The target is a Holliday junction resolvase RusA-like endonuclease from Desulfovibrionaceae, and the sequence used here may be only one domain of it. Enzymes of the RusA family cut the four-way DNA junctions that form during recombination.

Target sequence: MKLVVKIVPKAQMRARHGVVNGFSRTYKDKRQAAEEEALMTLLGPYQPTQPFQGQLLLGVKAFLPIPSSKTKTFKNLARKGVVRPTTKPDLDNLLKHVKDCLSKLRFWEDDKLVVGYLPHTGKYYSDEPRWEIEILECPHV

The binder is a nanobody, a single antibody domain that reads its target mainly through three loops, CDR1 to CDR3. Residues in both chains are numbered straight along the sequence shown, not by an antibody scheme.

Starting nanobody: EVQLVESGGGVVQPGGSLRLSCVASRIDLSLHIMAWYRQTPGNQRDWLATIFRKGGTNYADSVKGRFTVSRDNAKNTVYLQMNSLRPEDTALYYCRDFEYGYWGQGTLVTVSS

Modelled complex:
Amino acid sequence: MKLVVKIVPKAQMRARHGVVNGFSRTYKDKRQAAEEEALMTLLGPYQPTQPFQGQLLLGVKAFLPIPSSKTKTFKNLARKGVVRPTTKPDLDNLLKHVKDCLSKLRFWEDDKLVVGYLPHTGKYYSDEPRWEIEILECPHV
Amino acid sequence: EVQLVESGGGVVQPGGSLRLSCVASRIDLSLHIMAWYRQTPGNQRDWLATIFRKGGTNYADSVKGRFTVSRDNAKNTVYLQMNSLRPEDTALYYCRDFEYGYWGQGTLVTVSS
């Protein structure tokens, strides 16, 4: 399965911690909830009738906006994939955000079925910010 | 205890219509992404439709144009309007909460002559 989601990639925020009724609790930021829904809305048309049940490889390209303040040379290299983002958001948090949204929409039975990442997984620059997501069933070899 | 209760199932002739309801207790459905599924004997549950908190909807190809999902937040209820029913729509119908993964117990729809 290959899909393209035309939205600026966002990373998962850190969980918030507080005390409720004398107990420590972890809870979701309101902005995180809104960003999850935005991504899930755009993933919805790709939702499978049946979740993937076997072992999976996941590929994720997060295409981030090219900063407008950079030189023409930088922007040209960024478009070619030669220069890639080395600032926030962190790749691990981008992957966690995508995986949580895919899990909630039941693209797979359980996210532990993701046994590895495809080699192209990473952060990139583009004039057209988007997610590119690939889910491969990993056949027995 | 959180509960989702489906109702409105029954027996209907081909080409007929039914409206299913899913009423929630102890959760506020206005804060949840909700979905409808169906299951035939010996098969897994099939996704049919999703309704987002802001009212956006998605449908499986098998039901697009025939089924409509909606919500009434004042009644804490999600609906599935099923039109132009076919014998292959015979199934046990479930609602589901995507935030926490709760399932209802299902309501049976039978489409037969």

The site combines helix and loop. On the helices, the target offers an acidic pair, Glu36 and Glu37, beside the greasy Met40, with Thr41, Gly44 and Pro45 further along. Ser103, Lys104 and Leu105 form a second helical patch, which leads to Arg106. A polar loop from Gln47 to Gln53 completes the surface.

In the starting model, the binder's framework residues Gln44, Asp46 and Trp47 met that polar loop, CDR2 lay along the acidic helix, and CDR3 reached toward Lys104 and Arg106. All of this is computed: the structures are predictions, and each substitution was judged from its predicted interface, not from a laboratory measurement. Each candidate was built on the baseline, meaning the best design so far.

## Ile33Lys

Ile33 sits in CDR1, where its greasy side chain rested against the target's Met40. This candidate replaced it with lysine, which is longer and positively charged.

Relative to the baseline, Ile33Lys was predicted to make the interaction with the target far weaker, so Ile33 stayed. The model no longer settled on a reliable placement, so there were no new contacts to read. A likely reason is that a charged group is poorly suited to a spot where the main neighbor is greasy.

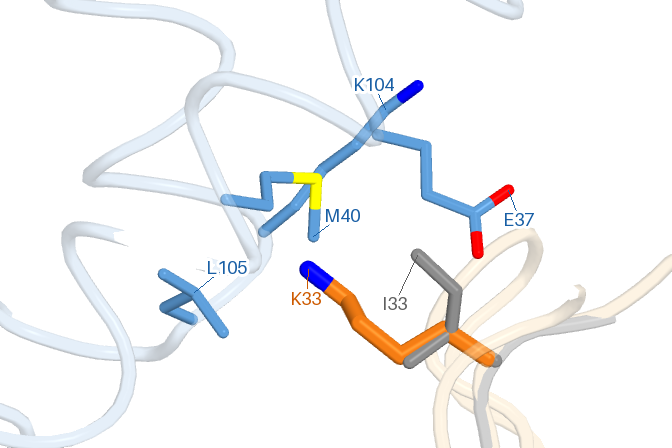
Ile33Lys laid onto the earlier design's pose, near the target's Glu37, Met40, Lys104 and Leu105, with the old side chain in gray, the new one in orange and the target's residues in blue. The close-ups each come from a single predicted structure, whose polar contacts are dashed; the text follows the consensus of the predictions, so the two can differ.

## Ile33Asp + Phe52Ser

Two positions changed together here. Ile33 touched Met40, while Phe52, in CDR2, lay across the target's Glu37, Met40 and Thr41. Aspartate brought a negative charge to the first position, and serine put a small polar group at the second.

For Ile33Asp + Phe52Ser, the predicted binding verdict was strongly unfavorable, and the baseline was kept. Neither new residue could be placed with confidence. Both swaps removed greasy surface facing Met40, which probably hurt, but the pair cannot show which one mattered more.

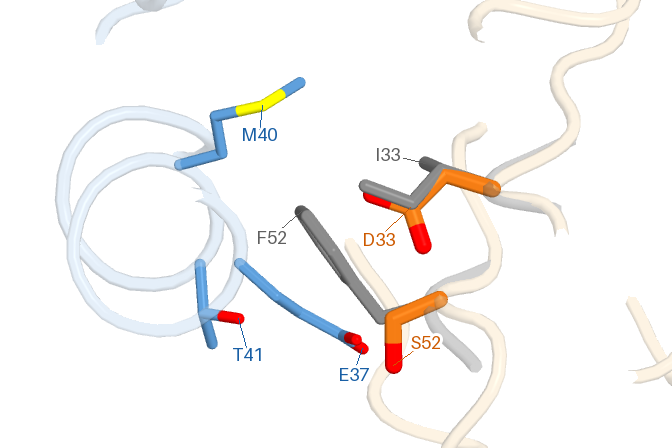
Ile33Asp and Phe52Ser laid onto the earlier design's pose, beside the target's Glu37, Met40 and Thr41.

## Phe52Leu

Phe52 came up again, this time alone. Its aromatic ring covered Glu37, Met40 and Thr41, and leucine offered a smaller side chain that was still greasy.

With Phe52Leu in place, binding to the target was expected to increase greatly relative to the baseline. The substitution was carried forward.

Leu52 touched the same three target residues, but the whole pose shifted. Ile33 now also reached Lys104, and the backbone of the binder's Arg45 bonded to Gln50. In exchange, hydrogen bonds from Gln44 to Gln53 and from Thr50 to Gln47 disappeared, and Arg53 no longer packed against Glu37 and came near the like-charged Lys104. The smaller side chain may simply have allowed a better overall fit.

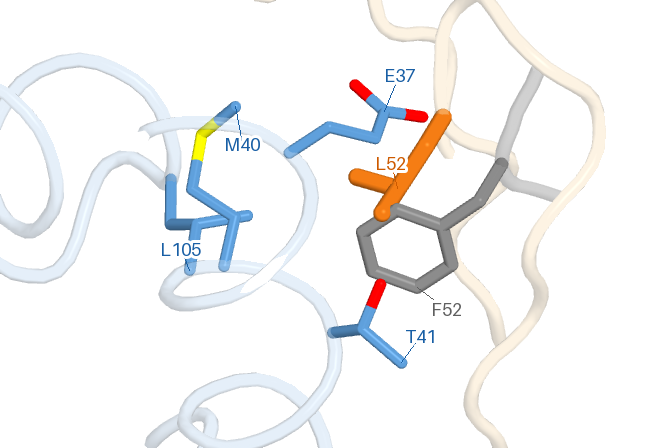
Phe52Leu beside the target's Glu37, Met40, Thr41 and Leu105.

## Gly101Arg

Gly101 lies in CDR3 and made only slight contact with the target's Arg106. Arginine gave this position a long, positively charged side chain where there had been none.

Relative to the baseline, Gly101Arg was predicted to make the interaction far weaker, and glycine was retained. No dependable pose emerged. The new bulk, arriving close to a target residue of the same charge, is a plausible cause.

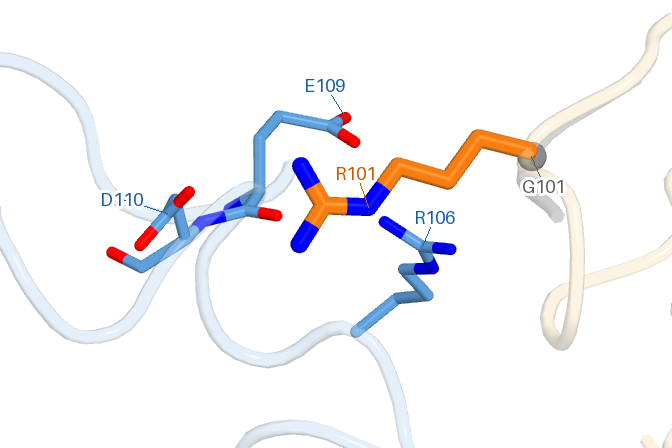
Gly101Arg laid onto the earlier design's pose, near the target's Arg106, Glu109 and Asp110.

## Ile33Glu

In the new baseline, Ile33 touched both Met40 and Lys104. Glutamate could in principle have paired its negative charge with that lysine.

The predicted binding verdict on Ile33Glu was strongly unfavorable, so isoleucine remained. The model gave no trustworthy placement, and no such pairing could be confirmed. As with lysine and aspartate, the likely cost was a charge set against Met40.

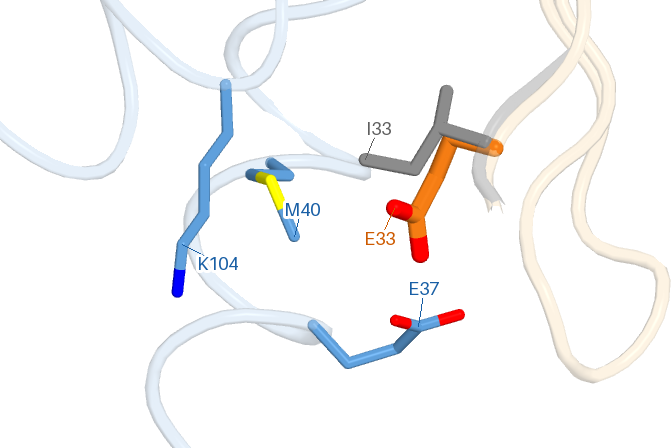
Ile33Glu laid onto the earlier design's pose, beside the target's Glu37, Met40 and Lys104.

## Leu29Val + Ile33Val

Both substitutions were in CDR1, and both trimmed a greasy side chain slightly. Leu29 had no steady contact with the target, while Ile33 touched Met40 and Lys104.

Once Leu29Val + Ile33Val was considered, binding was expected to decrease greatly relative to the baseline, and neither change was kept. The interface could not be modelled with confidence. The known contacts do not explain so large a drop from such mild changes, nor do they show which valine was responsible.

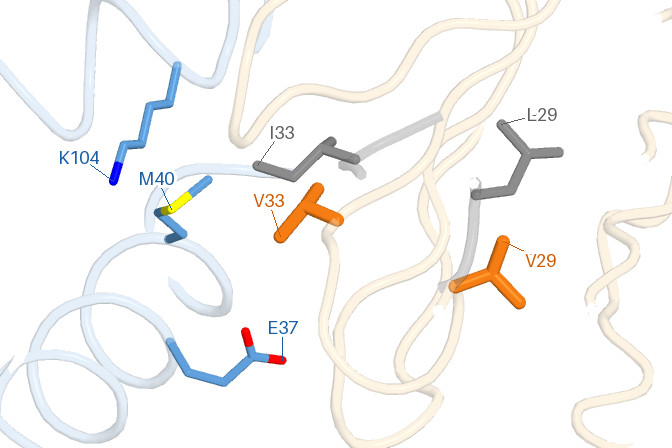
Ile33Val and Leu29Val, with the target's Glu37, Met40 and Lys104.

## Ile33Tyr

Here Ile33, still in contact with Met40 and Lys104, gave way to tyrosine, which is aromatic, much larger and tipped with a polar hydroxyl.

Relative to the baseline, Ile33Tyr was predicted to make the interaction far weaker, and isoleucine stayed in place. Again the predicted pose was too uncertain to interpret. The extra size probably asked for more room than this spot offered.

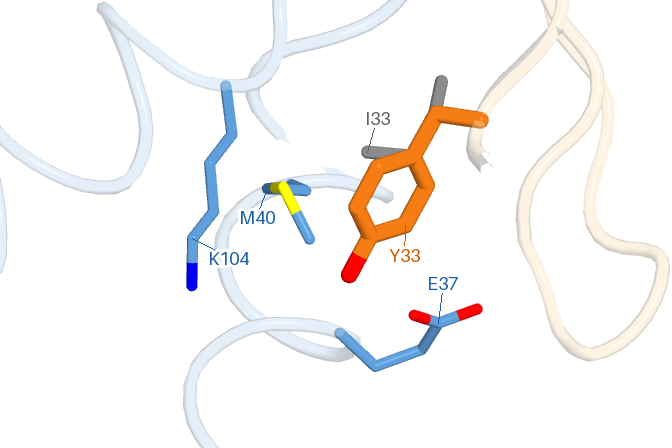
Ile33Tyr laid onto the earlier design's pose, near the target's Glu37, Met40 and Lys104.

## Arg96Lys

Arg96, in CDR3, had mixed surroundings: it formed a salt bridge with the target's Glu109 but also sat close to the like-charged Arg106. Lysine preserved the positive charge on a differently shaped side chain.

The predicted binding verdict for Arg96Lys was strongly unfavorable, so the arginine was kept. With no settled pose, the contacts cannot explain why. The result does suggest that positive charge alone was not enough here.

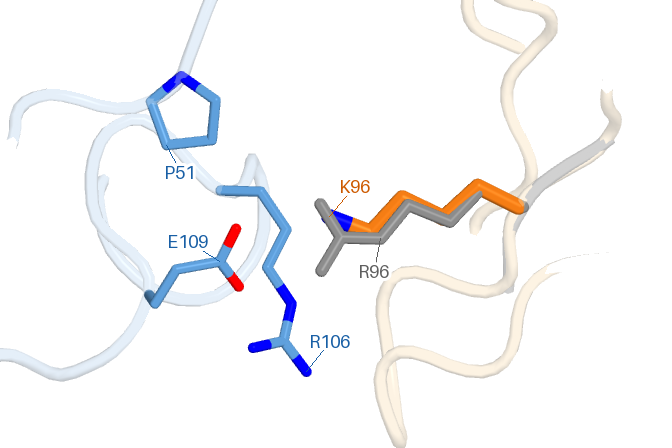
Arg96Lys laid onto the earlier design's pose, beside the target's Pro51, Arg106 and Glu109.

## Asn58Gly + Gly101Arg

Asn58, at the far end of CDR2, packed against Gly44 and Pro45, and glycine would remove its side chain. The second change returned arginine to position 101, next to Arg106.

With Asn58Gly + Gly101Arg, binding was expected to decrease greatly relative to the baseline, which stood unchanged. No confident interface was modelled. Gly101Arg alone had already produced a drop of this kind on the same baseline, so this candidate says little about Asn58Gly.

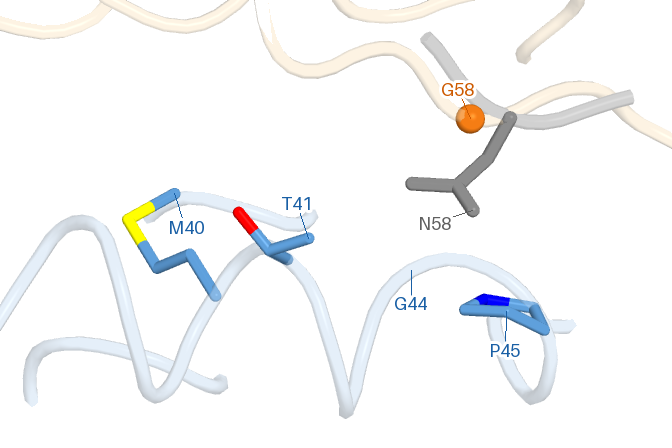
Asn58Gly beside the target's Met40, Thr41, Gly44 and Pro45.

## Leu52Met

Leu52 touched Glu37, Met40 and Thr41. Methionine is also greasy, but longer and more flexible.

Relative to the baseline, Leu52Met was predicted to make the interaction plainly weaker, and leucine was retained. This time the pose was readable. Met52 kept Glu37 and Met40 but lost Thr41, and Ile33 let go of Lys104. Other contacts appeared: Thr50 bonded to Gln47, Arg53 formed a salt bridge with Glu37, and Arg96 packed on Arg106. Those gains make the result hard to explain from contacts, though the compact leucine may fit this spot better.

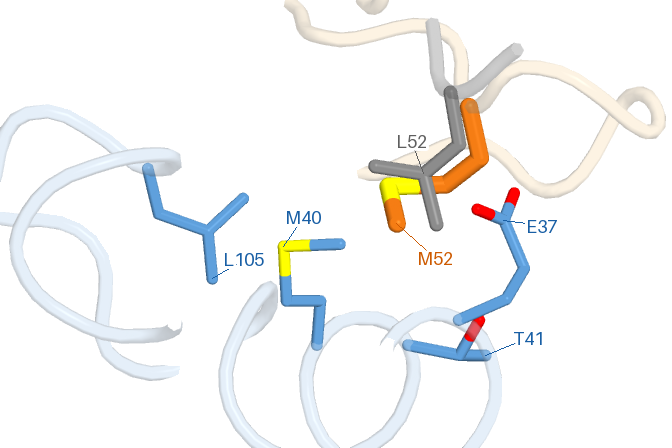
Leu52Met near the target's Glu37, Met40, Thr41 and Leu105.

## Ile33Val + Lys54Ala

Ile33 touched Met40 and Lys104. Lys54, in CDR2, packed against Glu37 and bonded to it through its backbone. Valine shortened the first side chain, and alanine removed most of the second.

The predicted binding verdict on Ile33Val + Lys54Ala was favorable, and both substitutions joined the baseline. Val33 kept Met40 but not Lys104, while Ala54 preserved both of the contacts with Glu37. Nearby, Arg53 gained salt bridges with Glu36 and Glu37, although Leu52 no longer touched Glu37. The new charge pairs probably helped, but the two substitutions share the credit.

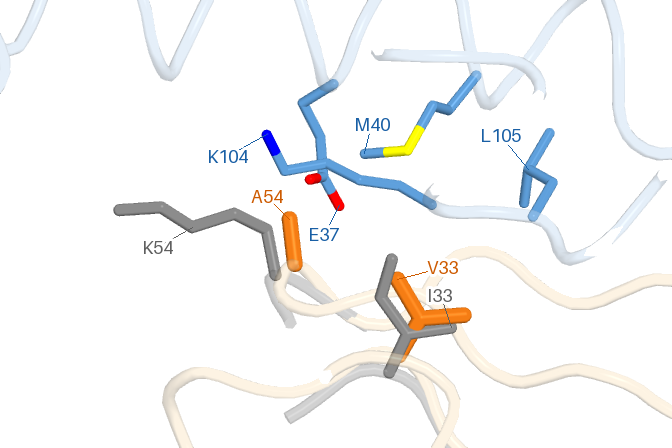
Ile33Val and Lys54Ala beside the target's Glu37, Met40, Lys104 and Leu105.

## Gly101Leu

Gly101 still only grazed Arg106. Leucine added bulk there without adding charge.

Once Gly101Leu was considered, binding was expected to decrease greatly relative to the baseline, and glycine stayed. The pose was again unreliable. Because leucine is neutral, like charge cannot be the whole story at this position; added size is the simpler suspicion.

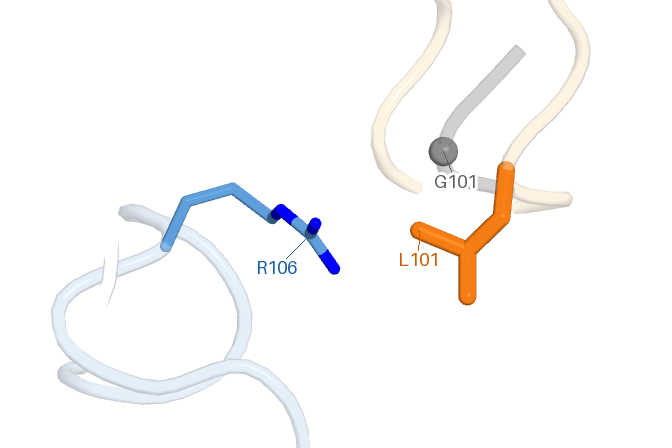
Gly101Leu near the target's Arg106.

## Gly101Arg, on the newer baseline

The same arginine was placed at position 101 again, now with Val33 and Ala54 in the background. Gly101 had the same slight contact with Arg106.

Relative to the baseline, Gly101Arg was predicted to make the interaction far weaker, and it was not adopted. No firm pose was found. The altered background did not make room for the large side chain, as far as the prediction can tell.

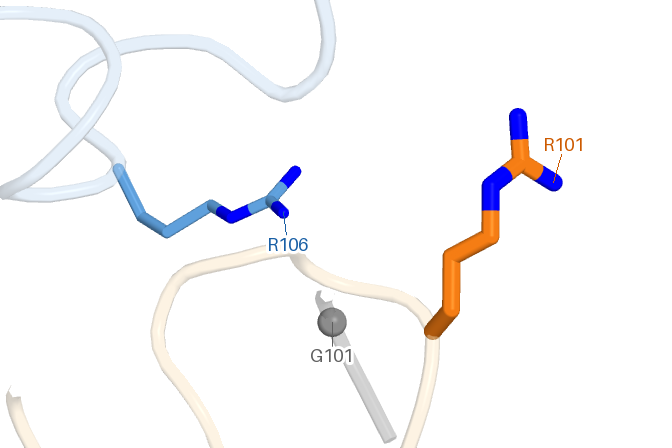
Gly101Arg laid onto the earlier design's pose, beside the target's Arg106.

## Arg96Leu + Phe98Tyr

Both changes fell in CDR3. Arg96 paired with Glu109 while sitting near Arg106, and Phe98 packed on Leu105 and Arg106, with a backbone hydrogen bond to Arg106. Leucine removed a charge, and tyrosine added a hydroxyl to the ring.

The predicted binding verdict for Arg96Leu + Phe98Tyr was strongly unfavorable, and the baseline held. Leu96 only grazed Arg106. Tyr98 looked busy, bonding to Gln47 and packing on Lys104, Leu105 and Arg106, and hydrogen bonds from Gln44 to Gln53 and from Thr50 to Gln47 returned. Glu99 lost its backbone bond to Arg106. The contacts do not account for the size of the drop, and the two effects cannot be separated.

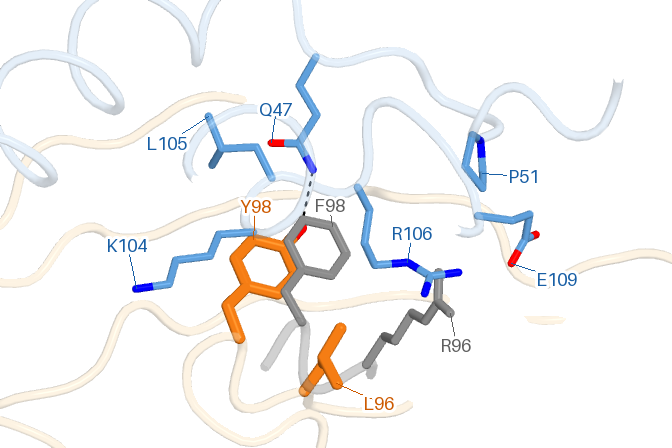
Phe98Tyr and Arg96Leu, with the target's Gln47, Pro51, Lys104, Leu105, Arg106 and Glu109.

## Phe98Gly

Phe98 still packed on Leu105 and Arg106 and held its backbone bond to Arg106. Glycine took away the entire aromatic side chain.

With Phe98Gly, binding was expected to increase relative to the baseline, and the substitution was carried forward. Gly98 made only faint contact with Ser103 and Lys104, and the bonds from Arg96 to Glu109 and from Glu99 to Arg106 were lost. Framework contacts grew instead: Tyr37 packed on Arg106, Gln44 bonded to Gln53, and Trp47 bonded to Gln47. Removing the bulky ring may have let the framework settle more closely.

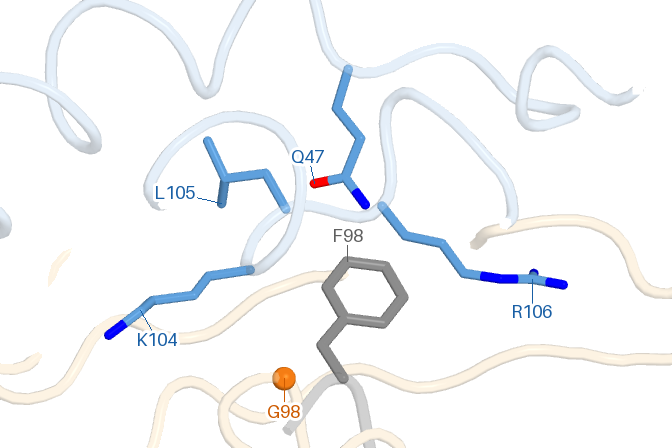
Phe98Gly near the target's Gln47, Lys104, Leu105 and Arg106.

## Arg53Asn + Arg96Asp

Arg53, in CDR2, was heavily engaged. It formed salt bridges with Glu36 and Glu37, its side chain bonded to the backbone of Ala33, and its own backbone bonded to Glu37. Arg96 now packed on the like-charged Arg106. Asparagine removed the first charge, and aspartate reversed the second.

Relative to the baseline, Arg53Asn + Arg96Asp was predicted to make the interaction far weaker, and neither change was kept. Asn53 retained only the backbone bond to Glu37. Asp96 did gain a salt bridge with Arg106, but that did not make up the difference. Losing Arg53's charge beside two glutamates is the likeliest cause, though the pair leaves this unproven.

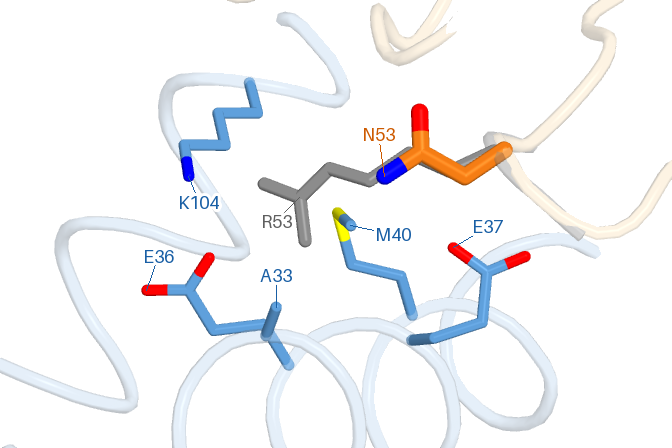
Arg53Asn beside the target's Ala33, Glu36, Glu37, Met40 and Lys104.

## The best design and what this target wants

The best candidate carried Ile33Val, Phe52Leu, Lys54Ala and Phe98Gly, and was predicted to bind far more strongly than the starting nanobody.

Final nanobody: EVQLVESGGGVVQPGGSLRLSCVASRIDLSLHVMAWYRQTPGNQRDWLATILRAGGTNYADSVKGRFTVSRDNAKNTVYLQMNSLRPEDTALYYCRDGEYGYWGQGTLVTVSS

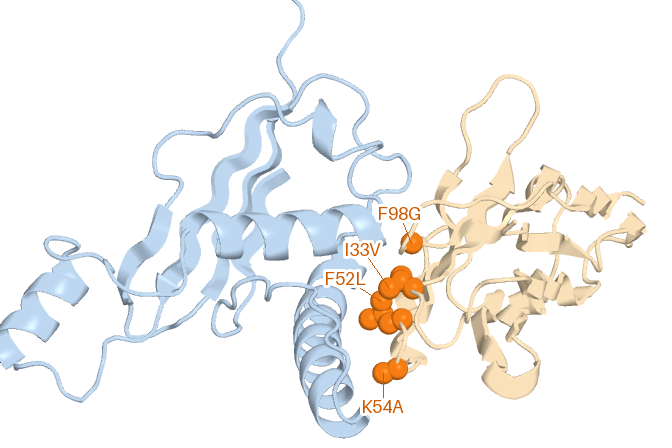
The whole final complex, with the target in pale blue, the binder in pale orange and the side chains that differ from the start shown as orange spheres.

The predictions favor a binder that matches the acidic helix with positive charge and Met40 with compact, greasy side chains. Arg53 carried the charged part, and it is best left alone, although its replacement was tested only alongside a change at position 96. Position 52 favored leucine over both phenylalanine and methionine.

Position 33 called for a modest greasy residue. Lysine, glutamate and tyrosine each looked much worse there, as did aspartate in a pair. Valine's record depended on its company: poor with Leu29Val, good with Lys54Ala. At position 54, alanine was acceptable within that successful pair.

In CDR3, the predictions favored little bulk. Glycine beat phenylalanine at position 98, and Gly101 tolerated neither arginine nor leucine. Arg96 is worth keeping, since even lysine was predicted to be much worse, though the contacts never showed why. Glu99 faced Lys104 with a suitable opposite charge, but was never varied.

Finally, the framework deserves protection. Gln44, Asp46 and Trp47 met the polar loop around Gln47 to Gln53, while Tyr37 and Trp103 packed on Arg106. The broader lesson is that more contacts did not always mean a better prediction: overall fit seemed to matter more than filling every gap.